An acid-rich protein surface poses a particular chemical problem: its carboxylates are well solvated, and a binder that covers them must make up for the water it displaces. The site considered here, on a bacterial glycine cleavage system H protein, spread such groups over strands and loops, beside a proline, tyrosine and glycine patch bordered by a lysine and an arginine. The binder was a nanobody. Every structure and binding outcome described here was predicted by computation, and none was measured.

Target sequence: MEYEGYVFPDDLKYEKNHFWAKMEGDLVVTGATEFISKQAGEITFVDLPEEGDDASQGKPYGSIESGKWVGRIYAVVSGEIVEVNSLLEDEPEKMNESPYGEAWICKIRPSNLEEEMKALMDPNDAFKDFIKEEIRKIEEQKK

Starting nanobody: QVQLVESGGGLVQPGRSLRLSCAASGYPGSPLRMAWYRQAPGKQRELVASIRSSGRTRYADSVKGRFTISRDNGKNTVYLQMNSLKPEDTAVYYCNVGFGEYWGQGTQVTVSS

Here is the predicted structure of the unmutated complex.
Amino acid sequence: MEYEGYVFPDDLKYEKNHFWAKMEGDLVVTGATEFISKQAGEITFVDLPEEGDDASQGKPYGSIESGKWVGRIYAVVSGEIVEVNSLLEDEPEKMNESPYGEAWICKIRPSNLEEEMKALMDPNDAFKDFIKEEIRKIEEQKK
Amino acid sequence: QVQLVESGGGLVQPGRSLRLSCAASGYPGSPLRMAWYRQAPGKQRELVASIRSSGRTRYADSVKGRFTISRDNGKNTVYLQMNSLKPEDTAVYYCNVGFGEYWGQGTQVTVSS
């Protein structure tokens, strides 16, 4: 799907803080959408979630930094973090270049998969309305 | 309810040491990250040091080699050992957990001759 100049792959699910989720076997893979990277500009540092830590859906467990901007990394599902993408320690700009590919953030072994995946957004007309409102909020903040 | 209480600040001469502590009472389980930030007058709040539940640490370049962050397992308490203090370290130091979710009230550190 493409909306207002942003790409949102059809095979992903999304949450309100602009992170995506994808099933990979028994694991949930997550990363930032290009909505994040286009608002942040050039990303210079990522404070990654850590392997072995517990994540809680909708709670922060890392951060993304650019210029003067600092954003939080929010968990898309609850569970144990089993793998992190160490590429982002050396090449954080991959989040700008390949947010849906090379710049995945971590993989989570979910603890409440069925319920929490239902709470995520599909890239449909309701999601377009959500993105439209998010754009409106950003334009108001610039004034 | 979660409460963060900093202690250990004060007025010291350059080259001396201080040890800050912060207890995070009411926090469910063990915080994934505990951190110290500081804010000098007229400046933005900046990260000083952070420590993950794994024990991994991160430091601002301006404090590397002089400051040491540590945490006490089971007490939800984070410490900042500040050695070789400089006037530039003068600031209010804030404890943080939850990647910005909870903040302490701050403790003043003043380094002056």

Residues are numbered sequentially along each chain, not by an antibody scheme. At the start, L32 in the binder's CDR1 lay against target D53 and Y61, while binder R33 paired with target D47. In CDR2, R52, S54, R56 and R58 covered target residues from F45 to D53. In CDR3, F99 rested on the target's P60–Y61–G62 patch, and E101 paired with target K59. Each round edited the best design so far, called the baseline, and was judged against it.

## Round 1: R52E + F99H

R52E + F99H was predicted to weaken binding. Binder R52 had formed salt bridges with target D47 and D53, and F99 had covered the patch, but the variant could not be placed reliably. Putting an acid among acids and making the ring more polar were both plausible causes.

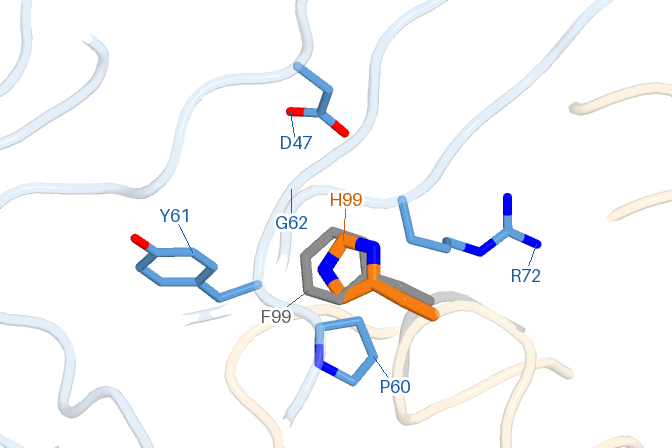
F99H laid onto the earlier pose near target P60, Y61 and G62, with the old side chain gray, the new one orange and target residues blue. The close-ups each come from a single predicted structure, whose polar contacts are dashed; the text goes by what most predictions agree on, which may be fewer bonds.

## Round 2: R33G + S53T

With R33G + S53T the modelled interface improved, and this variant became the baseline. Glycine gave up the salt bridge from binder R33 to target D47, while threonine, like the serine before it, only grazed target D53. Meanwhile, binder R52 gained a hydrogen bond to the backbone of target D47. Having fewer arginines around that aspartate may have let R52 settle better, although neither edit was tested alone.

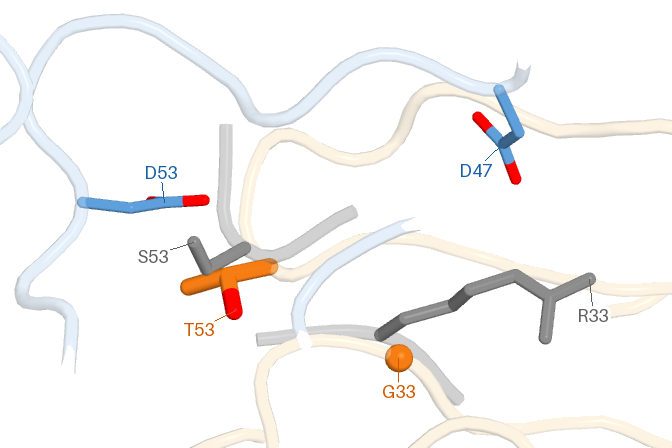
R33G + S53T beside target D47 and D53.

## Round 3: R52Y + E101D

The pair R52Y + E101D was predicted to be severely damaging. Binder R52 had combined a salt bridge to target D47 with hydrogen bonds to the target backbone at D47, L48 and Y61. The variant had no dependable binding mode. Tyrosine lacked arginine's charge, and aspartate, one carbon shorter than glutamate, may have fallen short of target K59.

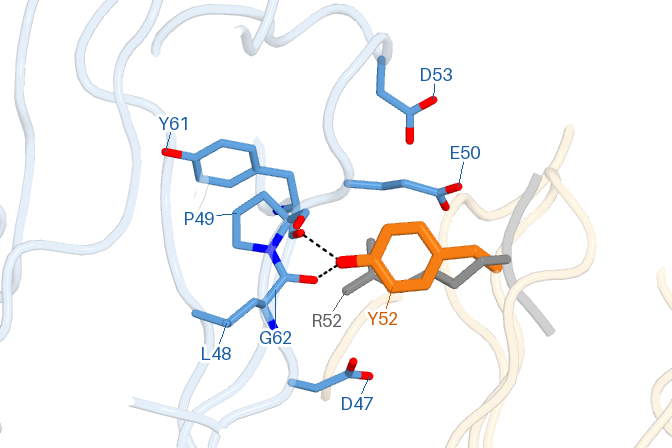
R52Y among target D47, L48, E50 and Y61.

## Round 4: E101W

On its own, E101W was predicted to diminish binding greatly. It removed the carboxylate that had paired with target K59, and the nanobody's position became uncertain. This single edit suggested that the salt bridge mattered, though the bulk of the indole could also have interfered.

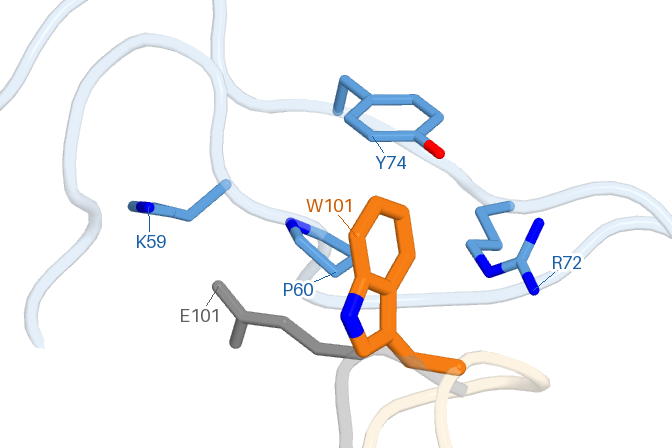
E101W near target K59, P60, R72 and Y74.

## Round 5: R56Y + E101Y

The modelled interface deteriorated sharply with R56Y + E101Y. Binder R56 had formed salt bridges with target D47 and E50, as binder E101 had with target K59. No convincing complex emerged, probably because neutral rings could not replace these charge pairs.

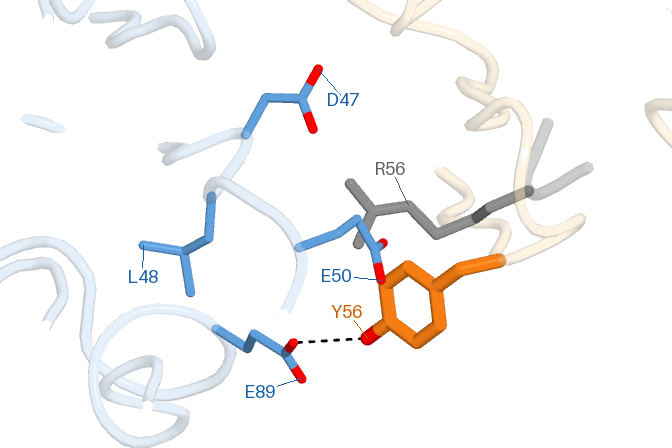
R56Y with target D47, L48, E50 and E89.

## Round 6: F99Y

F99Y was predicted to weaken binding by a wide margin. The binder's phenyl ring had lain against target P60, Y61, G62 and R72, and one added hydroxyl left the docking unresolved. That group may have pointed where it had no room or no hydrogen-bond partner, but there were no reliable new contacts to confirm this.

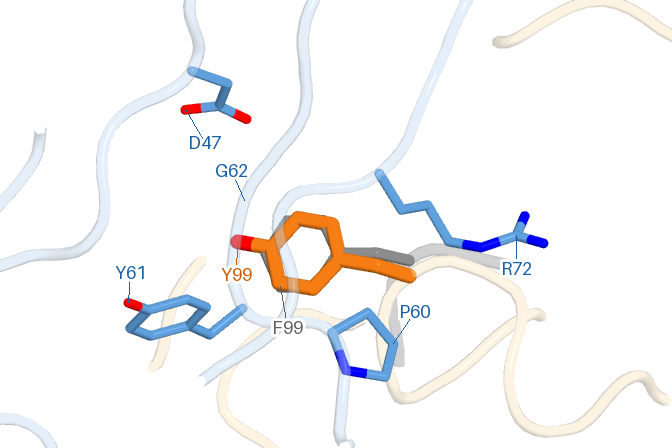
F99Y beside target P60, Y61, G62 and R72.

## Round 7: R52S + F99A

R52S + F99A was predicted to be highly damaging. Serine was presumably too short to reproduce the hydrogen bonds of binder R52, and alanine left only a methyl group where a ring had covered the target patch. With both side chains cut back, the nanobody found no clear placement.

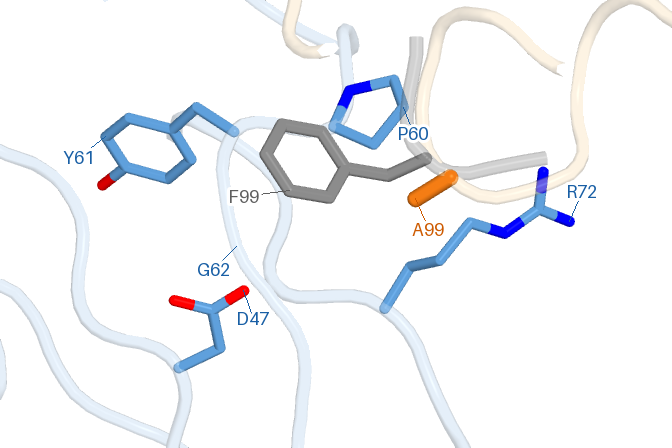
F99A laid onto the earlier pose, with target P60, Y61, G62 and R72.

## Round 8: F99W

F99W was predicted to strengthen binding greatly, and it was carried into the baseline. Tryptophan kept the packing against target P60, Y61, G62 and R72 and added a hydrogen bond to target D47, along with a backbone hydrogen bond to target R72.

An indole offers a broader face than a phenyl ring and carries an NH donor on its edge. Tyrosine also has a donor, but at the ring's tip. The contrast with round 6 therefore suggested that the placement of the polar group mattered as well as the aromatic surface.

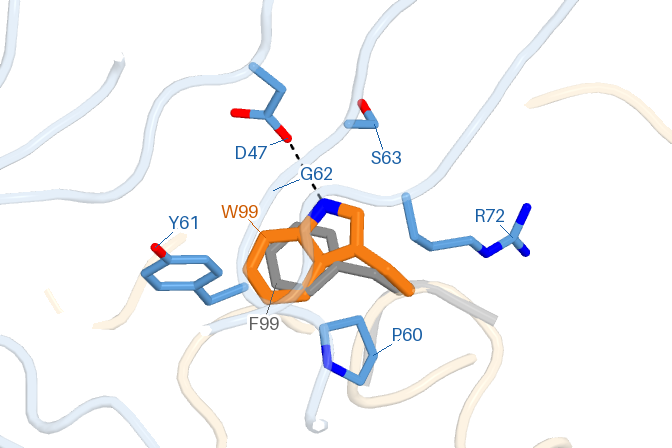
F99W with target D47, P60, Y61, G62 and R72.

## Round 9: R52N + W99N

Under R52N + W99N, the modelled interface deteriorated badly. Both original binder side chains had engaged target D47 and Y61, and without them no trustworthy arrangement appeared. Asparagine could still donate hydrogen bonds, but it probably lacked the reach, charge and flat surface that these positions had supplied.

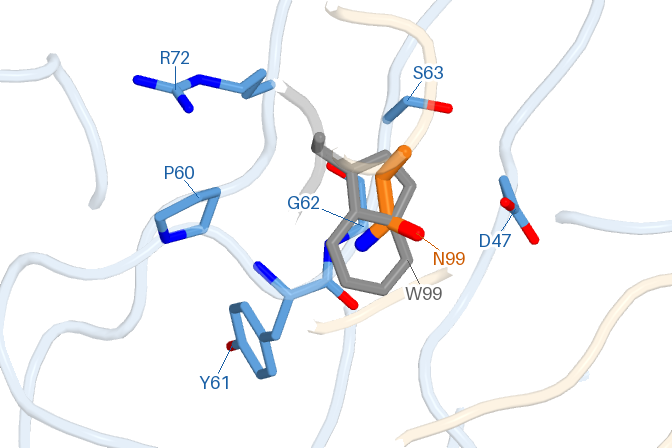
W99N near target D47, P60, Y61 and R72.

## Round 10: R52G + R56K

R52G + R56K was predicted to diminish binding steeply. Glycine erased the side chain that had gripped target D47 and the nearby backbone. Lysine kept the charge of binder R56, which in this baseline lay against target E50 and paired with target E89. R52G was thus the likelier cause, though the variant's geometry was too uncertain to tell.

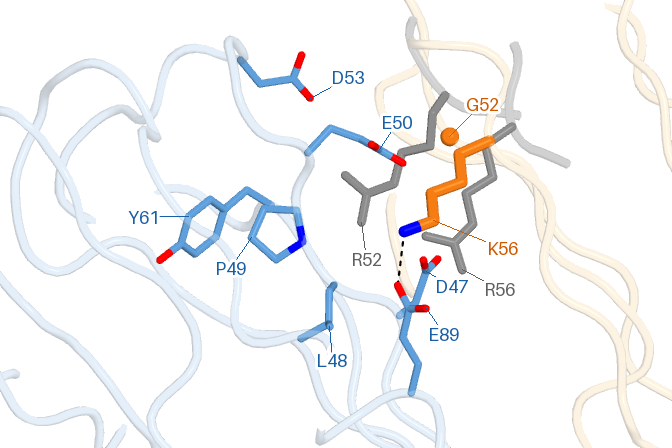
R52G + R56K with target D47, L48, E50 and E89.

## Round 11: W99F + E101V

Together, W99F + E101V were predicted to weaken binding substantially. Phenylalanine still covered target P60, Y61 and G62 but lost the hydrogen bond to target D47. Valine gave up the salt bridge to target K59 and merely brushed P60. Both losses agreed with the single edits of rounds 8 and 4.

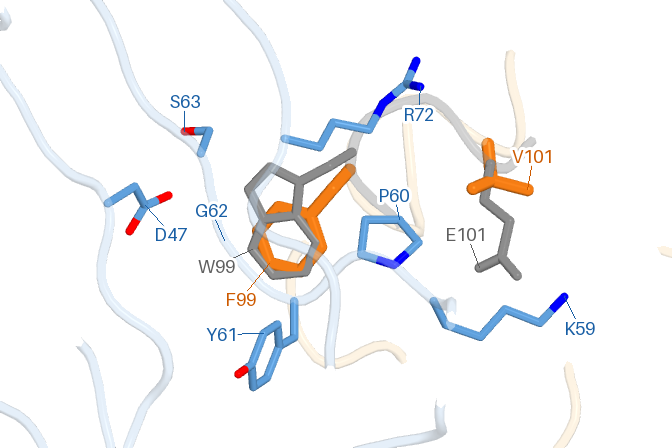
W99F + E101V beside target D47, K59, P60 and Y61.

## Round 12: R52K + R58E

The combination R52K + R58E was predicted to be very damaging. Binder K52 retained the salt bridge to target D47 and the hydrogen bond to the backbone of L48, but lost those to the backbone of D47 and Y61. This suggested that arginine's broad guanidinium group supplied more than charge.

Binder R58 had packed against target F45 and paired with target E65. Glutamate there hardly reached F45 and lost the salt bridge, so either edit could have accounted for much of the decline.

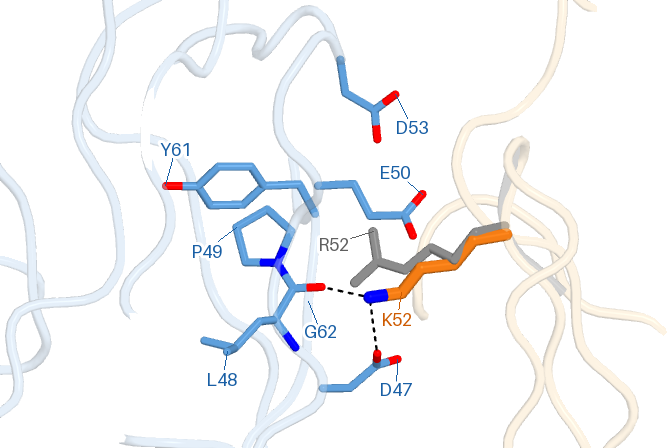
R52K among target D47, L48, E50 and Y61.

## Round 13: R52Y + G100Y

The modelled interface deteriorated greatly after R52Y + G100Y. The network around binder R52 was removed again, and a large ring replaced binder G100, which had only skimmed target R72. With no well-defined complex, any cost of replacing the glycine could not be separated from the loss of the arginine.

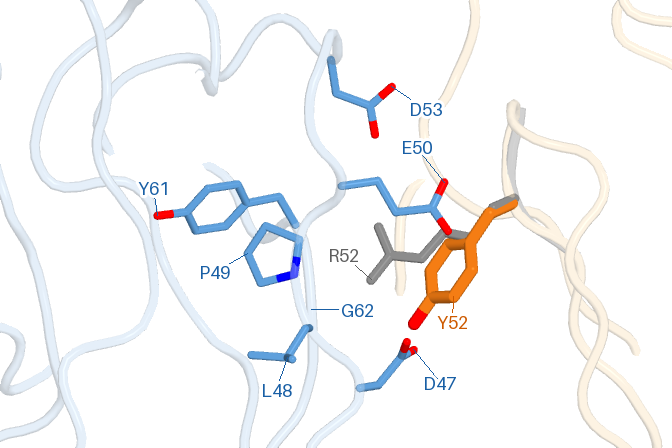
R52Y laid onto the earlier pose, near target D47, L48, E50 and Y61.

## Round 14: T53R

T53R was predicted to be tolerated, with essentially no change, and the baseline kept its threonine. Arginine turned a glancing contact with target D53 into a salt bridge. The attraction may have been offset by the cost of desolvating the charges and ordering a flexible side chain.

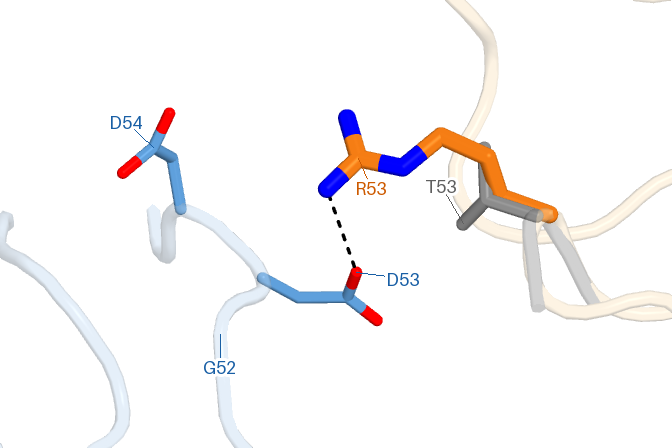
T53R beside target G52, D53 and D54.

## Round 15: R52F

The single edit R52F was predicted to diminish binding drastically. A phenyl ring could neither pair with target D47 nor donate hydrogen bonds to the target backbone, and no reliable docking remained. This round isolated binder position 52 and gave the most direct evidence for the importance of its arginine.

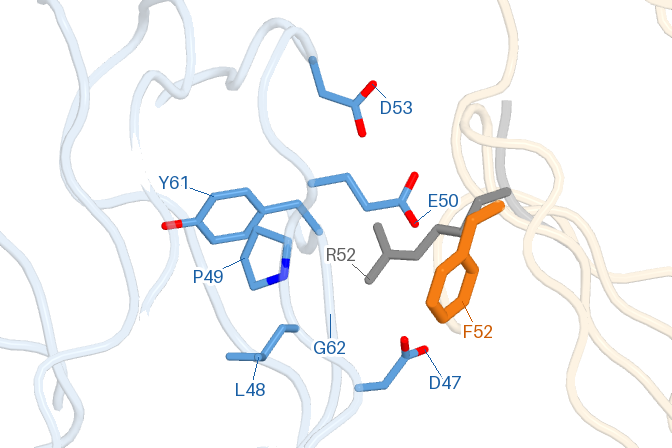
R52F laid onto the earlier pose, with target D47, L48, E50 and Y61.

## Round 16: L32F + R56K

L32F + R56K was predicted to weaken binding severely. Binder L32 had rested against target D53, and binder R56 had engaged target E50 and E89, but the variant's contacts could not be established. Phenylalanine may have been too bulky, or lysine a poor substitute for arginine. R56K had now appeared in two unfavorable pairs, but never alone.

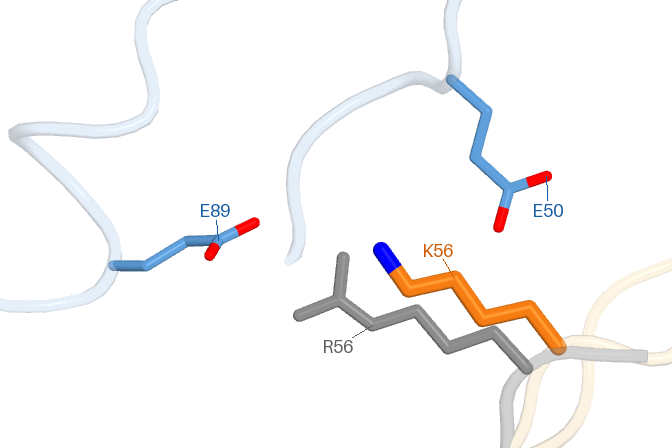
R56K near target E50 and E89.

## Round 17: T53R + G98D

T53R + G98D was predicted to boost binding, and both edits entered the baseline. Binder R53 again paired with target D53, and binder L32 regained its packing against target Y61. Since T53R alone had made no difference, the gain seemed to require G98D, by itself or together with the arginine. Yet binder D98, like the glycine, only grazed target P60, so its direct contacts did not explain the result.

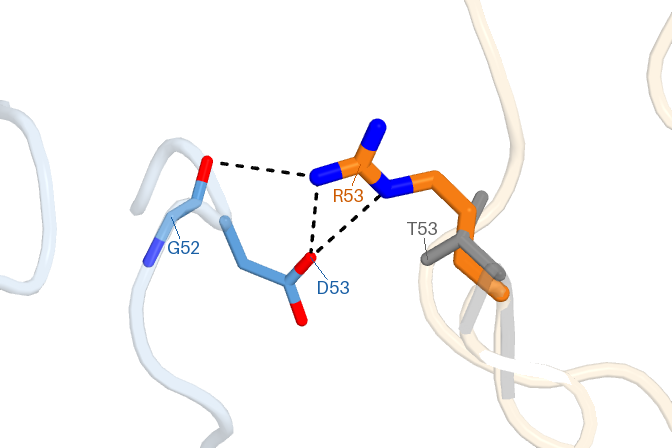
T53R with target G52 and D53.

## The resulting design

The best design carried R33G + S53R + G98D + F99W, with position 53 having passed through threonine. It was predicted to bind far better than the starting nanobody, and its interface was modelled with confidence.

Final nanobody: QVQLVESGGGLVQPGRSLRLSCAASGYPGSPLGMAWYRQAPGKQRELVASIRRSGRTRYADSVKGRFTISRDNGKNTVYLQMNSLKPEDTAVYYCNVDWGEYWGQGTQVTVSS

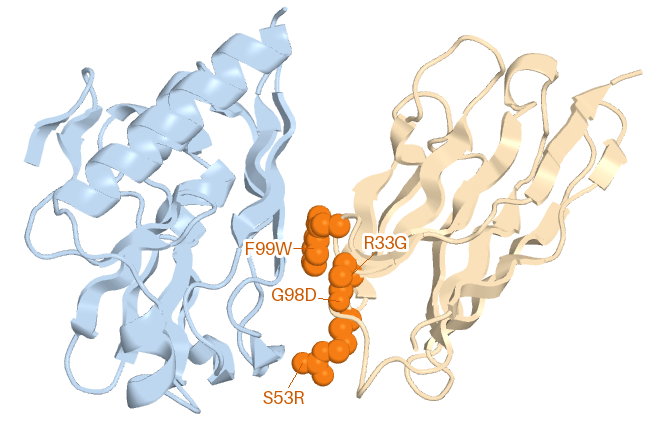
The whole final complex, with the target pale blue, the binder pale orange and the side chains that differ from the start as orange spheres.

The predictions favored a binder built on three positions. Arginine at 52 paired with target D47 while donating hydrogen bonds to the target backbone. Tryptophan at 99 covered the target's P60–Y61–G62 patch and R72 and also reached D47. Glutamate at 101 met target K59, so even this acidic site called for a well-placed negative charge.

Around that core, the favored design kept binder L32 against target D53 and Y61, and binder S54 hydrogen-bonded to target E50. Its arginines at 53, 56 and 58 paired with target D53, E89 and E65, respectively. Support for these residues, and for binder G33 and D98, was less direct, and an extra salt bridge alone did not guarantee a gain.

The predictions disfavored every variant that replaced binder R52 or E101, including the paired edits that conserved their charges. They also disfavored tyrosine at 99, along with the variants carrying smaller residues there. Overall, they favored side chains that matched the local charge and also had the length and shape to place their hydrogen-bond donors precisely.